The starting design is a 124-residue nanobody (VHH) directed at a TIGR00725 family protein from Myxococcota.

Target sequence: MTEPPLARRPIVGVMGGAECGPEEAALAEDVGRLLARRHAILLSGGRGGVMEAASRGAAAEGGLVLGLLPGRDATESPPNAHLSVALFTGLGDGRNYVNACASHALIAIAGGWGTLSEIALARKLGKPVVLLRGWVLDAPDLIRASTAEDAVEEALLSIA

Starting design: EVQLVESGGGLVRAGGSLRLSCAASLRTSSFYNRKFGWFRQDPGKEREFVAAIKGPRGRKSYPDSVKGRFTISKDNARNAVYLQMNNLKPEDTAVYYCAVRRAFPWLGEEEYYWGQGTQVTVSS

Modelled complex:
């Protein structure tokens, strides 16, 4: 007999900048759509840019879309319009650790130093991370993908 | 597509040891993060789970029938999975298969990529 399958829906974290260009937004939206089609829960920091585009894609497919916001309320951290659930943590940057802990795997789309720090936190926690555009890191345990399809497939197969 | 190639099978006396190897045709980063397993099959029976190893932390699991005697391991640099079999018994005689999951279990799917198998024969 095989090990029992994972009974809960997987949570896939999507990391990226709160601002992004149209190419990054299109990739993030595709990632969100594909995750929703595979019945994965999308988790992000709930803000703009990559997070918003991924949220929009997943919501368009009827997906469950969670955001973990750094502030204590919507005034401090305005959530994007596409979240199913907005959770205000009051943790500032510490919210990124909670995102990594809650995720079964993560996809990082472009982004800067904040995204790099989230990648590092996720890897320290032993969570699979897929890099889709952006940082080029010479680490054998990081999965590099060039398309949204490959990124989602790699992330989900890492959970299974 | 994933290809898995087992080796290291053979004939061994009861009480002996054998080490099986499985080479996987995956990118190292995919290999590092994927769950691998060993299964075995007697003629005319369904495949039996023998060992699994998952993810970068290398979490291992075994059924009671082999626990303490068999050890699964992997070498991420070589894209290889191993099964160390100690204190072998005649009932361990079987074709042993390396496997990696290709399905999404939360969707009710259970599919594996399988190797060709390697014969292990334990004589009295």
């Amino acid at each position: 007999m095989t090990e029992p399958p994972l009974a809960r829906r997987p949570i896939v974290g999507v990391m990226g900048g709160a601002e992004c260009g149209p190419e990054e937004a299109a990739l993030a939206e595709d990632v969100g759509r594909l995750l929703a089609r595979r019945h994965a829960i999308l988790l992000s920091g709930g803000r703009g840019g990559v997070m918003e585009a991924a949220s929009r894609g997943a919501a368009a497919e009827g997906g469950l879309v969670l955001g973990l916001l750094p502030g204590r309320d919507a005034t401090e951290s305005p959530p994007n319009a596409h979240l199913s659930v907005a959770l205000f943590t009051g943790l500032g940057d510490g919210r990124n650790y909670v995102n990594a802990c809650a995720s079964h795997a993560l996809i990082a789309i472009a982004g800067g130093w904040g995204t790099l720090s989230e990648i590092a936190l996720a890897r320290k926690l032993g969570k699979p991370v897929v890099l889709l555009r952006g940082w080029v890191l010479d680490a054998p345990d990081l999965i590099r993908a060039s398309t949204a399809e490959d990124a989602v497939e790699e992330a989900l197969l890492s959970i299974a | 597509e994933v290809q898995l190639v087992e080796s290291g099978g053979g004939l061994v006396r009861a009480g002996g040891s054998l080490r099986l190897s499985c080479a996987a045709s995956l990118r190292t980063s995919s290999f590092y993060n994927r769950k691998f397993g060993w299964f075995r099959q007697d003629p005319g029976k369904e495949r039996e789970f023998v060992a699994a190893i998952k993810g970068p932390r290398g979490r291992k699991s075994y059924p009671d029938s082999v626990k303490g005697r068999f050890t699964i391991s992997k070498d991420n640099a070589r894209n290889a999975v191993y099964l160390q079999m100690n204190n072998l018994k005649p009932e361990d005689t079987a074709v042993y298969y390396c496997a990696v999951r290709r399905a999404f279990p939360w969707l009710g799917e259970e599919e594996y990529y399988w190797g060709q198998g390697t014969q292990v024969t334990v004589s009295s």

Every structure and binding outcome here is a computational prediction, and none comes from an assay. Residues are numbered sequentially along each chain, without an antibody numbering scheme.

The binder's CDR1 lies along the target's Pro140 to Arg144 loop and reaches Asp150, Glu154 and Leu157 on a neighbouring helix. CDR3 covers target Pro10, Arg38, His39 and Leu156, while CDR2 touches Leu125 and Gly126. Mutations are always in the binder.

## Step 1: S29K + K35Y

Q: In CDR1, Ser29 packs on target Ile143 and makes a backbone hydrogen bond with Pro140, while Lys35 forms a salt bridge with target Glu3. Where does S29K + K35Y stand against the start?

A: Behind it in predicted binding. Lys29 finds no stable partner, and Tyr35 only grazes target Ala160. Both original interactions vanish, so either mutation could be responsible.

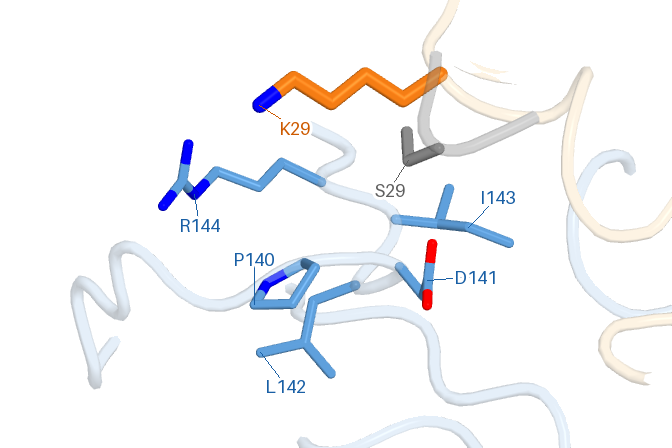
S29K beside target Pro140 to Arg144, with the old side chain gray, the new one orange and target residues blue. Only one of the repeated predictions is pictured each time, with dashes for its possible hydrogen bonds; only those that persist from model to model count as bonds in the text.

## Step 2: L107D

Q: Leu107 in CDR3 rests against target His39. With L107D, would the binder hold on more firmly?

A: No, far less firmly, the prediction says. No reliable pose emerges. A charged carboxylate is probably a poor substitute for greasy packing against the histidine ring.

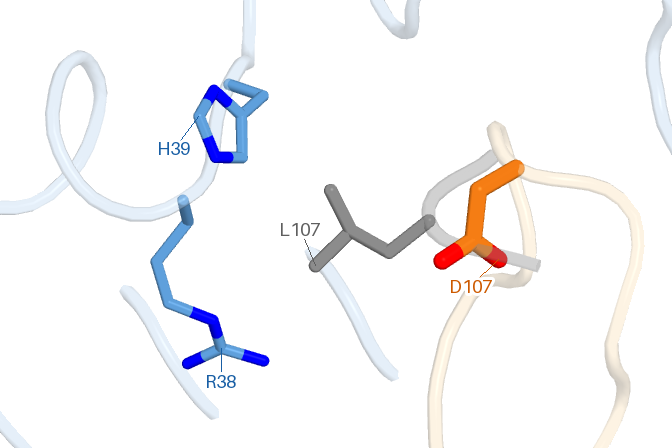
L107D with target Arg38 and His39.

## Step 3: N33W + R102V

Q: Asn33 in CDR1 touches target Pro128 and Ile143 and hydrogen-bonds to the Asp141 backbone. Arg102 in CDR3 brushes target Leu157. How would affinity compare with N33W + R102V?

A: Predicted affinity is higher, making this the best design so far. Trp33 keeps the asparagine's contacts and adds target Arg123, Gly126, Lys127 and Ser158, while Val102 still only brushes Leu157. The broad indole ring plausibly helps, though this step cannot separate the two mutations.

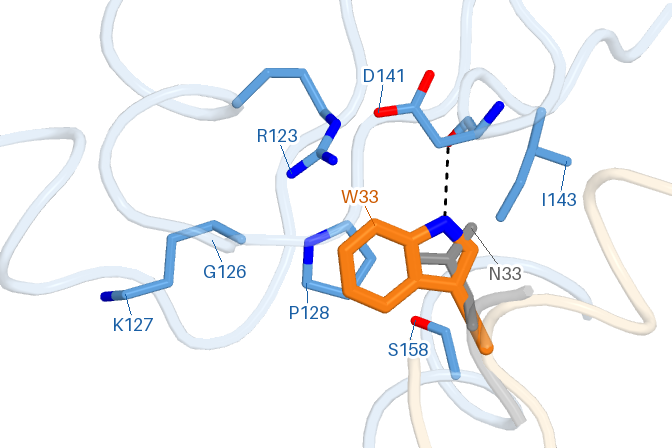
N33W among target Arg123, Gly126, Lys127, Pro128, Asp141, Ile143 and Ser158.

## Step 4: S29A

Q: Ser29 now hydrogen-bonds to the backbone of target Leu142 and packs on Ile143. Is complex formation favoured or disfavoured by S29A?

A: Favoured in the model, and Ala29 joins Trp33 and Val102 in the best design so far. It nestles against target Asp141, Leu142 and Ile143, and the backbone hydrogen bond with Pro140 returns. A small methyl group seems to let the two loops lie close together.

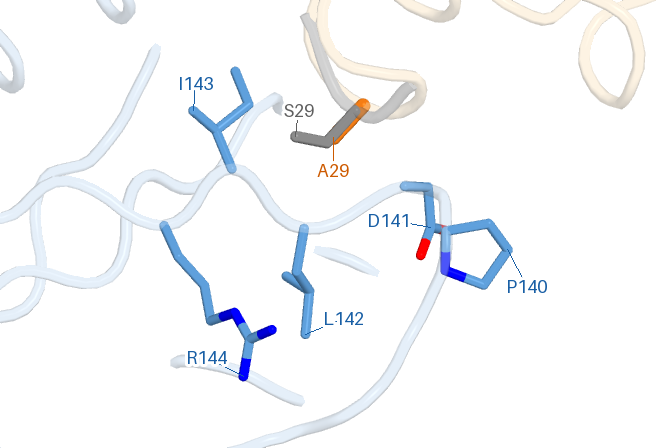
S29A against target Pro140 to Arg144.

## Step 5: W33F

Q: Trp33 spans the target from Arg123 and Pro128 to Ile143 and Ser158. Could W33F weaken the interaction?

A: Yes, it is predicted to, so Trp33 stays. Phe33 retains those four contacts but loses target Gly126, Lys127 and the hydrogen bond to Asp141. Tryptophan's larger surface and ring NH probably both matter.

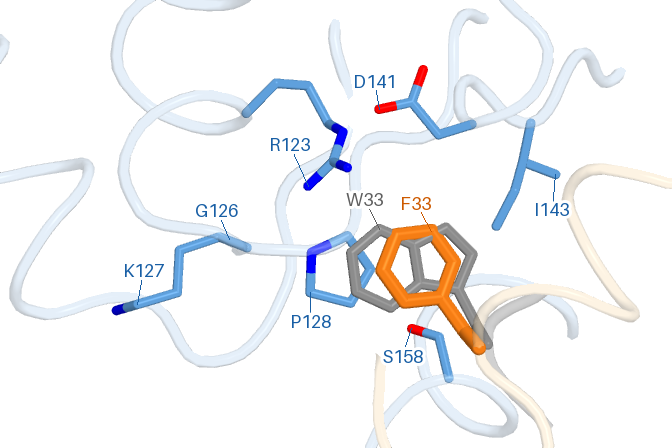
W33F with target Arg123, Gly126 to Pro128, Asp141, Ile143 and Ser158.

## Step 6: L107F

Q: Leu107 still packs on target His39. Would you keep or drop L107F?

A: Drop it, as predicted binding suffers. Phe107 makes no lasting contact, binder Val102 and Phe104 leave target Leu157, and binder Trp106 loses its hydrogen bond to Arg38. Since aspartate also fares poorly, the site appears to need leucine's shape as well as its hydrophobicity.

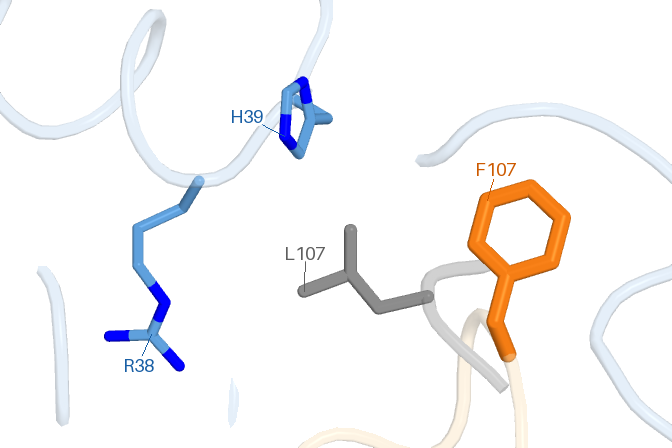
L107F near target Arg38 and His39.

## Step 7: Y32W + R34Y

Q: In CDR1, Tyr32 lies on target Asp141 and Arg34 on target Leu157. Where does Y32W + R34Y stand against the best design so far?

A: Far behind in modelled binding. The binder adopts a different pose, with Trp32 on target Leu156 and Tyr34 lacking a consistent partner. Two bulkier rings flanking Trp33 may not fit the original arrangement, but neither is tested alone.

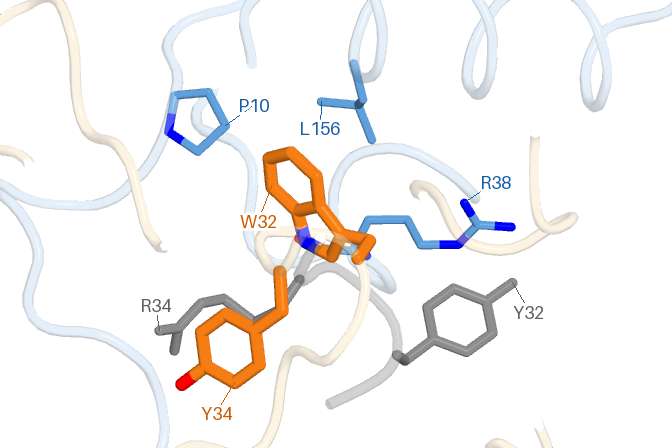
Y32W + R34Y with target Pro10, Arg38 and Leu156, the old binder overlaid on the new pose.

## Step 8: V102W

Q: Val102 now packs on target Leu157. Would V102W give a firmer hold?

A: No, the computed hold is about as firm, and Val102 remains. Trp102 touches the same leucine, and binder Arg34 gains a salt bridge with target Glu154. The extra bulk finds no further partner, suggesting room to spare.

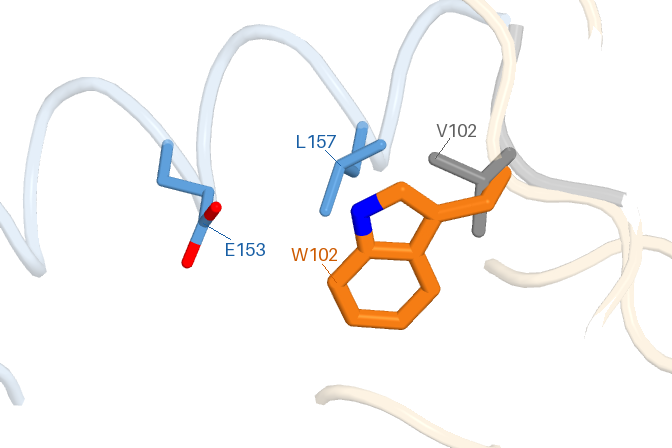
V102W near target Glu153 and Leu157.

## Step 9: W33Q

Q: Trp33 packs around target Pro128 and Ile143 and hydrogen-bonds to the Asp141 backbone. Imagine a version differing only by W33Q: how would its affinity compare?

A: Predicted affinity is much lower, and the binder cannot be placed with confidence. Glutamine can donate a hydrogen bond but lacks the broad ring face. The starting design does dock with Asn33, so polarity alone is an incomplete explanation.

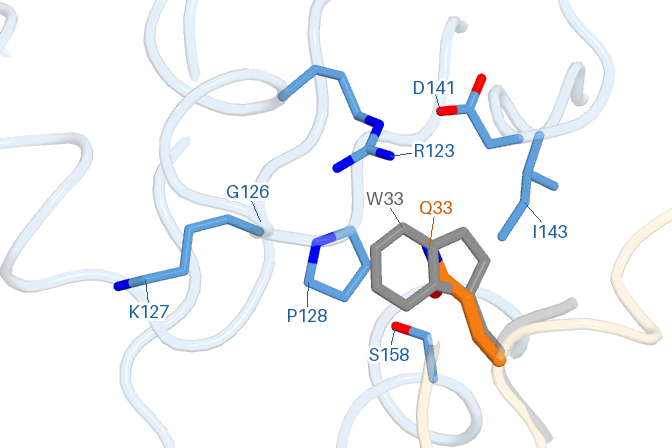
W33Q overlaid on the earlier design's pose, with target Arg123, Gly126 to Pro128, Asp141, Ile143 and Ser158.

## Step 10: A29R

Q: Ala29 sits against target Pro140 to Ile143. Does A29R favour or disfavour the complex?

A: It disfavours it, by prediction. Arg29 forms a salt bridge with target Asp138 and a hydrogen bond to the Ala139 backbone, but gives up the close packing and approaches the like-charged Arg144. Binder Arg27 also loses target Arg144 and Glu154. As with Lys29, a long cationic side chain seems ill-suited here.

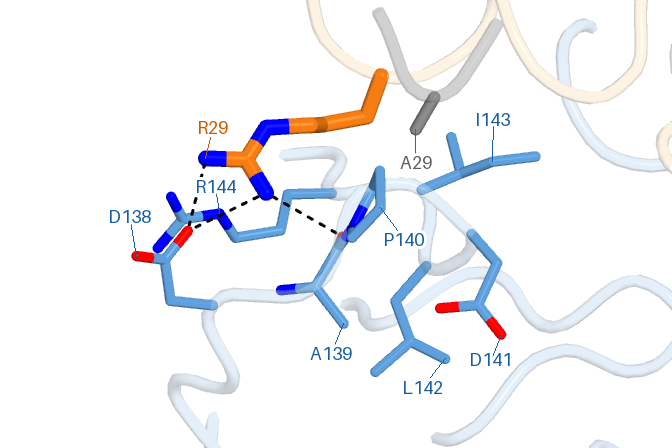
A29R along target Asp138 to Arg144.

## Step 11: S30R

Q: Ser30 in CDR1 hydrogen-bonds to target Glu154. Could S30R weaken the interaction?

A: Unlikely, as predicted binding stays similar, and Ser30 is retained. Arg30 forms salt bridges with target Asp150 and Glu154 and bonds to the Arg144 backbone. However, binder Arg27 loses Asp150 and Arg144, so one arginine appears simply to take over from another.

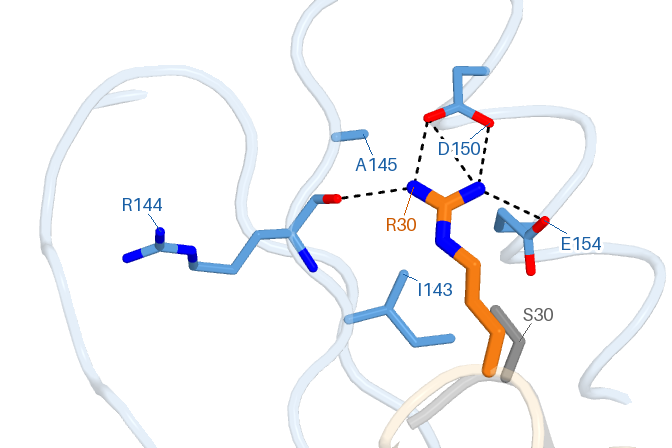
S30R with target Ile143, Arg144, Ala145, Asp150 and Glu154.

## Step 12: S30E + W106F

Q: Ser30 bonds to target Glu154. Trp106 in CDR3 packs on target Arg9, Pro10, His39 and Leu156 and hydrogen-bonds to the Arg38 backbone. Would you keep or drop S30E + W106F?

A: Drop it: predicted binding falls sharply and no dependable pose is found. Glu30 would face an acidic patch, and Phe106 lacks the indole NH. Either or both could be the cause.

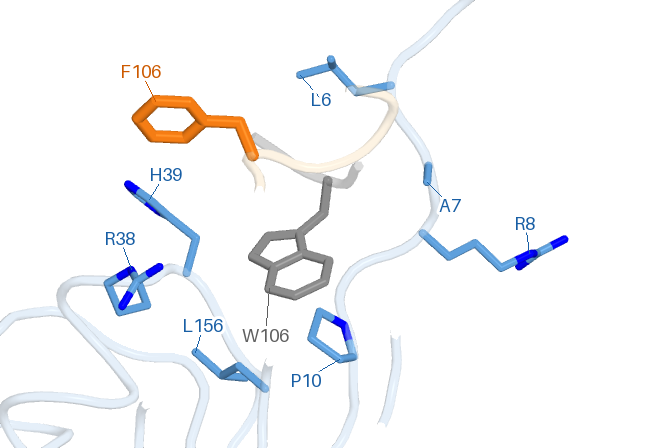
W106F overlaid on the earlier design's pose, with target Leu6 to Arg8, Pro10, Arg38, His39 and Leu156.

## Step 13: Y32R

Q: Tyr32 rests on target Asp141. Where does Y32R stand against the best design so far?

A: Level in predicted binding, so Tyr32 stays. Arg32 still packs on Asp141 but nears the target's positive Arg123. Binder Trp33 sheds some contacts while binder Lys54 gains hydrogen bonds to target Ile159 and Ala160, changes that may offset each other.

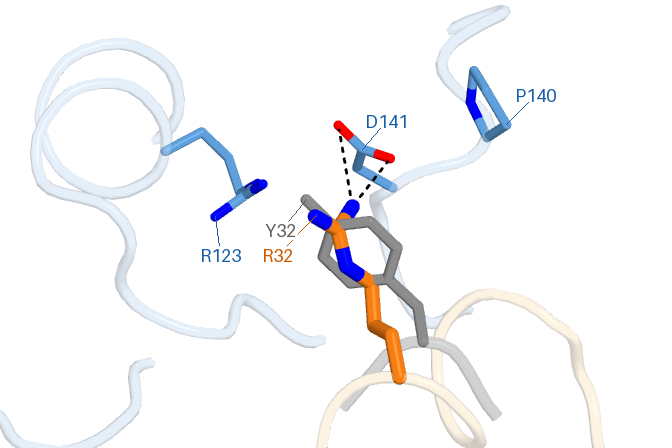
Y32R near target Arg123, Pro140 and Asp141.

## Step 14: S30V

Q: Ser30 offers its hydroxyl to target Glu154. Would the binder grip more firmly with S30V?

A: No, about as firmly in the model, and the mutation is not adopted. Val30 packs on Glu154, whose salt bridge passes from binder Arg27 to Arg34. The serine's hydrogen bond looks dispensable.

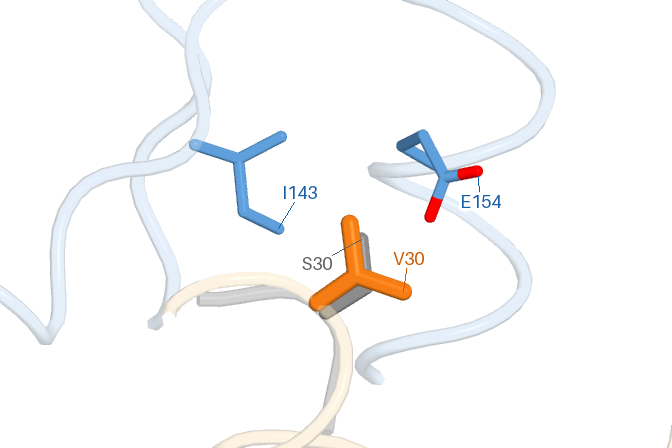
S30V beside target Ile143 and Glu154.

## Step 15: S30L + W106P

Q: Ser30 contacts target Glu154, and Trp106 sits among target Arg9, Pro10, Arg38, His39 and Leu156. How would affinity compare with S30L + W106P?

A: Expected affinity is far lower. Leu30 packs on target Ile143 and Glu154, Pro106 touches only Pro10, and binder Arg27 loses both salt bridges. Because position 30 tolerates valine and arginine, losing the tryptophan is the likelier cause, though it is never changed alone.

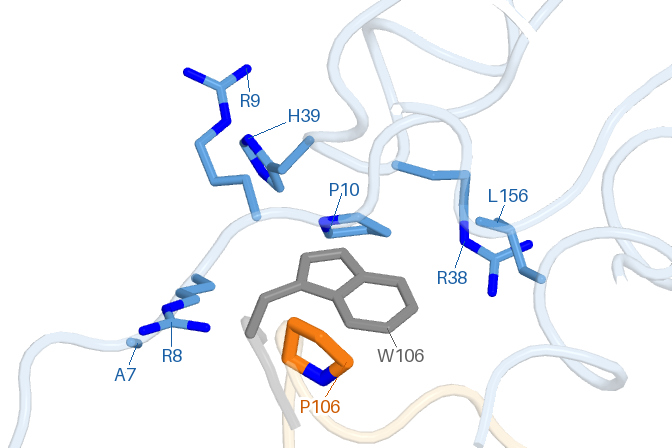
W106P with target Ala7 to Pro10, Arg38, His39 and Leu156.

## Step 16: P105G

Q: Pro105 in CDR3 only skims target Leu6 and Ala7. Is complex formation favoured or disfavoured by P105G?

A: Disfavoured in the prediction. Gly105 has no settled contact, binder Val102 and Phe104 leave target Leu157, and binder Trp106 loses its bond to Arg38. Proline's rigidity probably holds its neighbours in place.

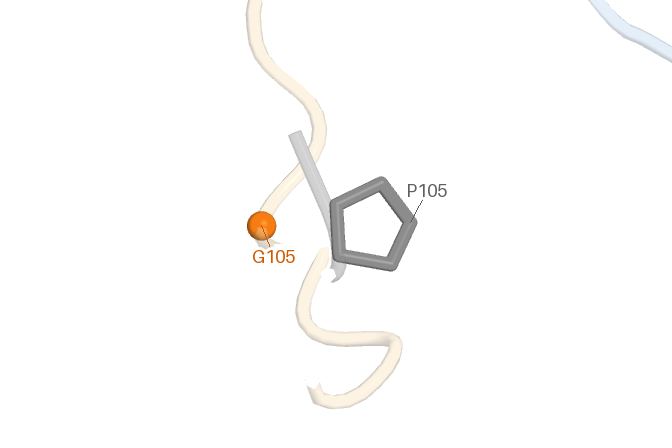
P105G, with the old binder overlaid on the new pose and no target residue near enough to draw.

## What this target wants

The best design overall comes from step 4 and carries S29A + N33W + R102V. Its predicted binding is far better than the start's, with a confidently modelled interface.

Final design: EVQLVESGGGLVRAGGSLRLSCAASLRTASFYWRKFGWFRQDPGKEREFVAAIKGPRGRKSYPDSVKGRFTISKDNARNAVYLQMNNLKPEDTAVYYCAVRVAFPWLGEEEYYWGQGTQVTVSS

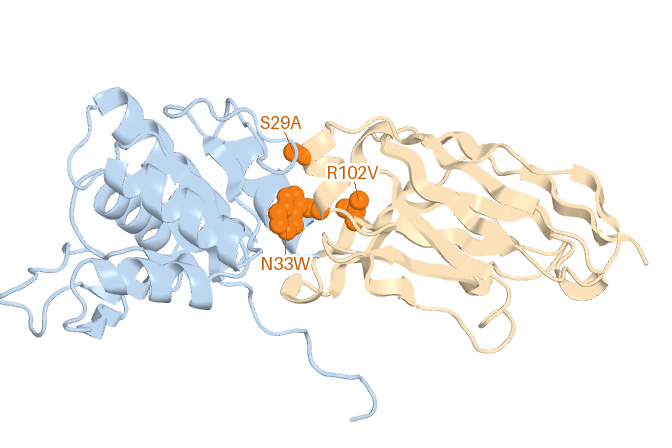
The final complex, with the target pale blue, the binder pale orange and side chains that differ from the start as orange spheres.

In CDR1, the predictions favour tryptophan at 33, spread across the target's Pro128 and Ile143 patch, and a small alanine at 29 against the Pro140 to Ile143 loop. An arginine, here Arg27, complements target Asp150 and Glu154, but adding one at 30 brings no predicted gain.

In CDR3, they favour a rigid Pro105, leucine at 107 against target His39 and, on less direct evidence, tryptophan at 106. Binder Phe104, never varied, covers target Leu156 and Leu157. Positions 30, 32 and 102 each tolerate some substitution.

The predictions argue against long positive side chains at 29, smaller replacements for Trp33, aspartate or phenylalanine at 107, glycine at 105, and the pairing of Trp32 with Tyr34.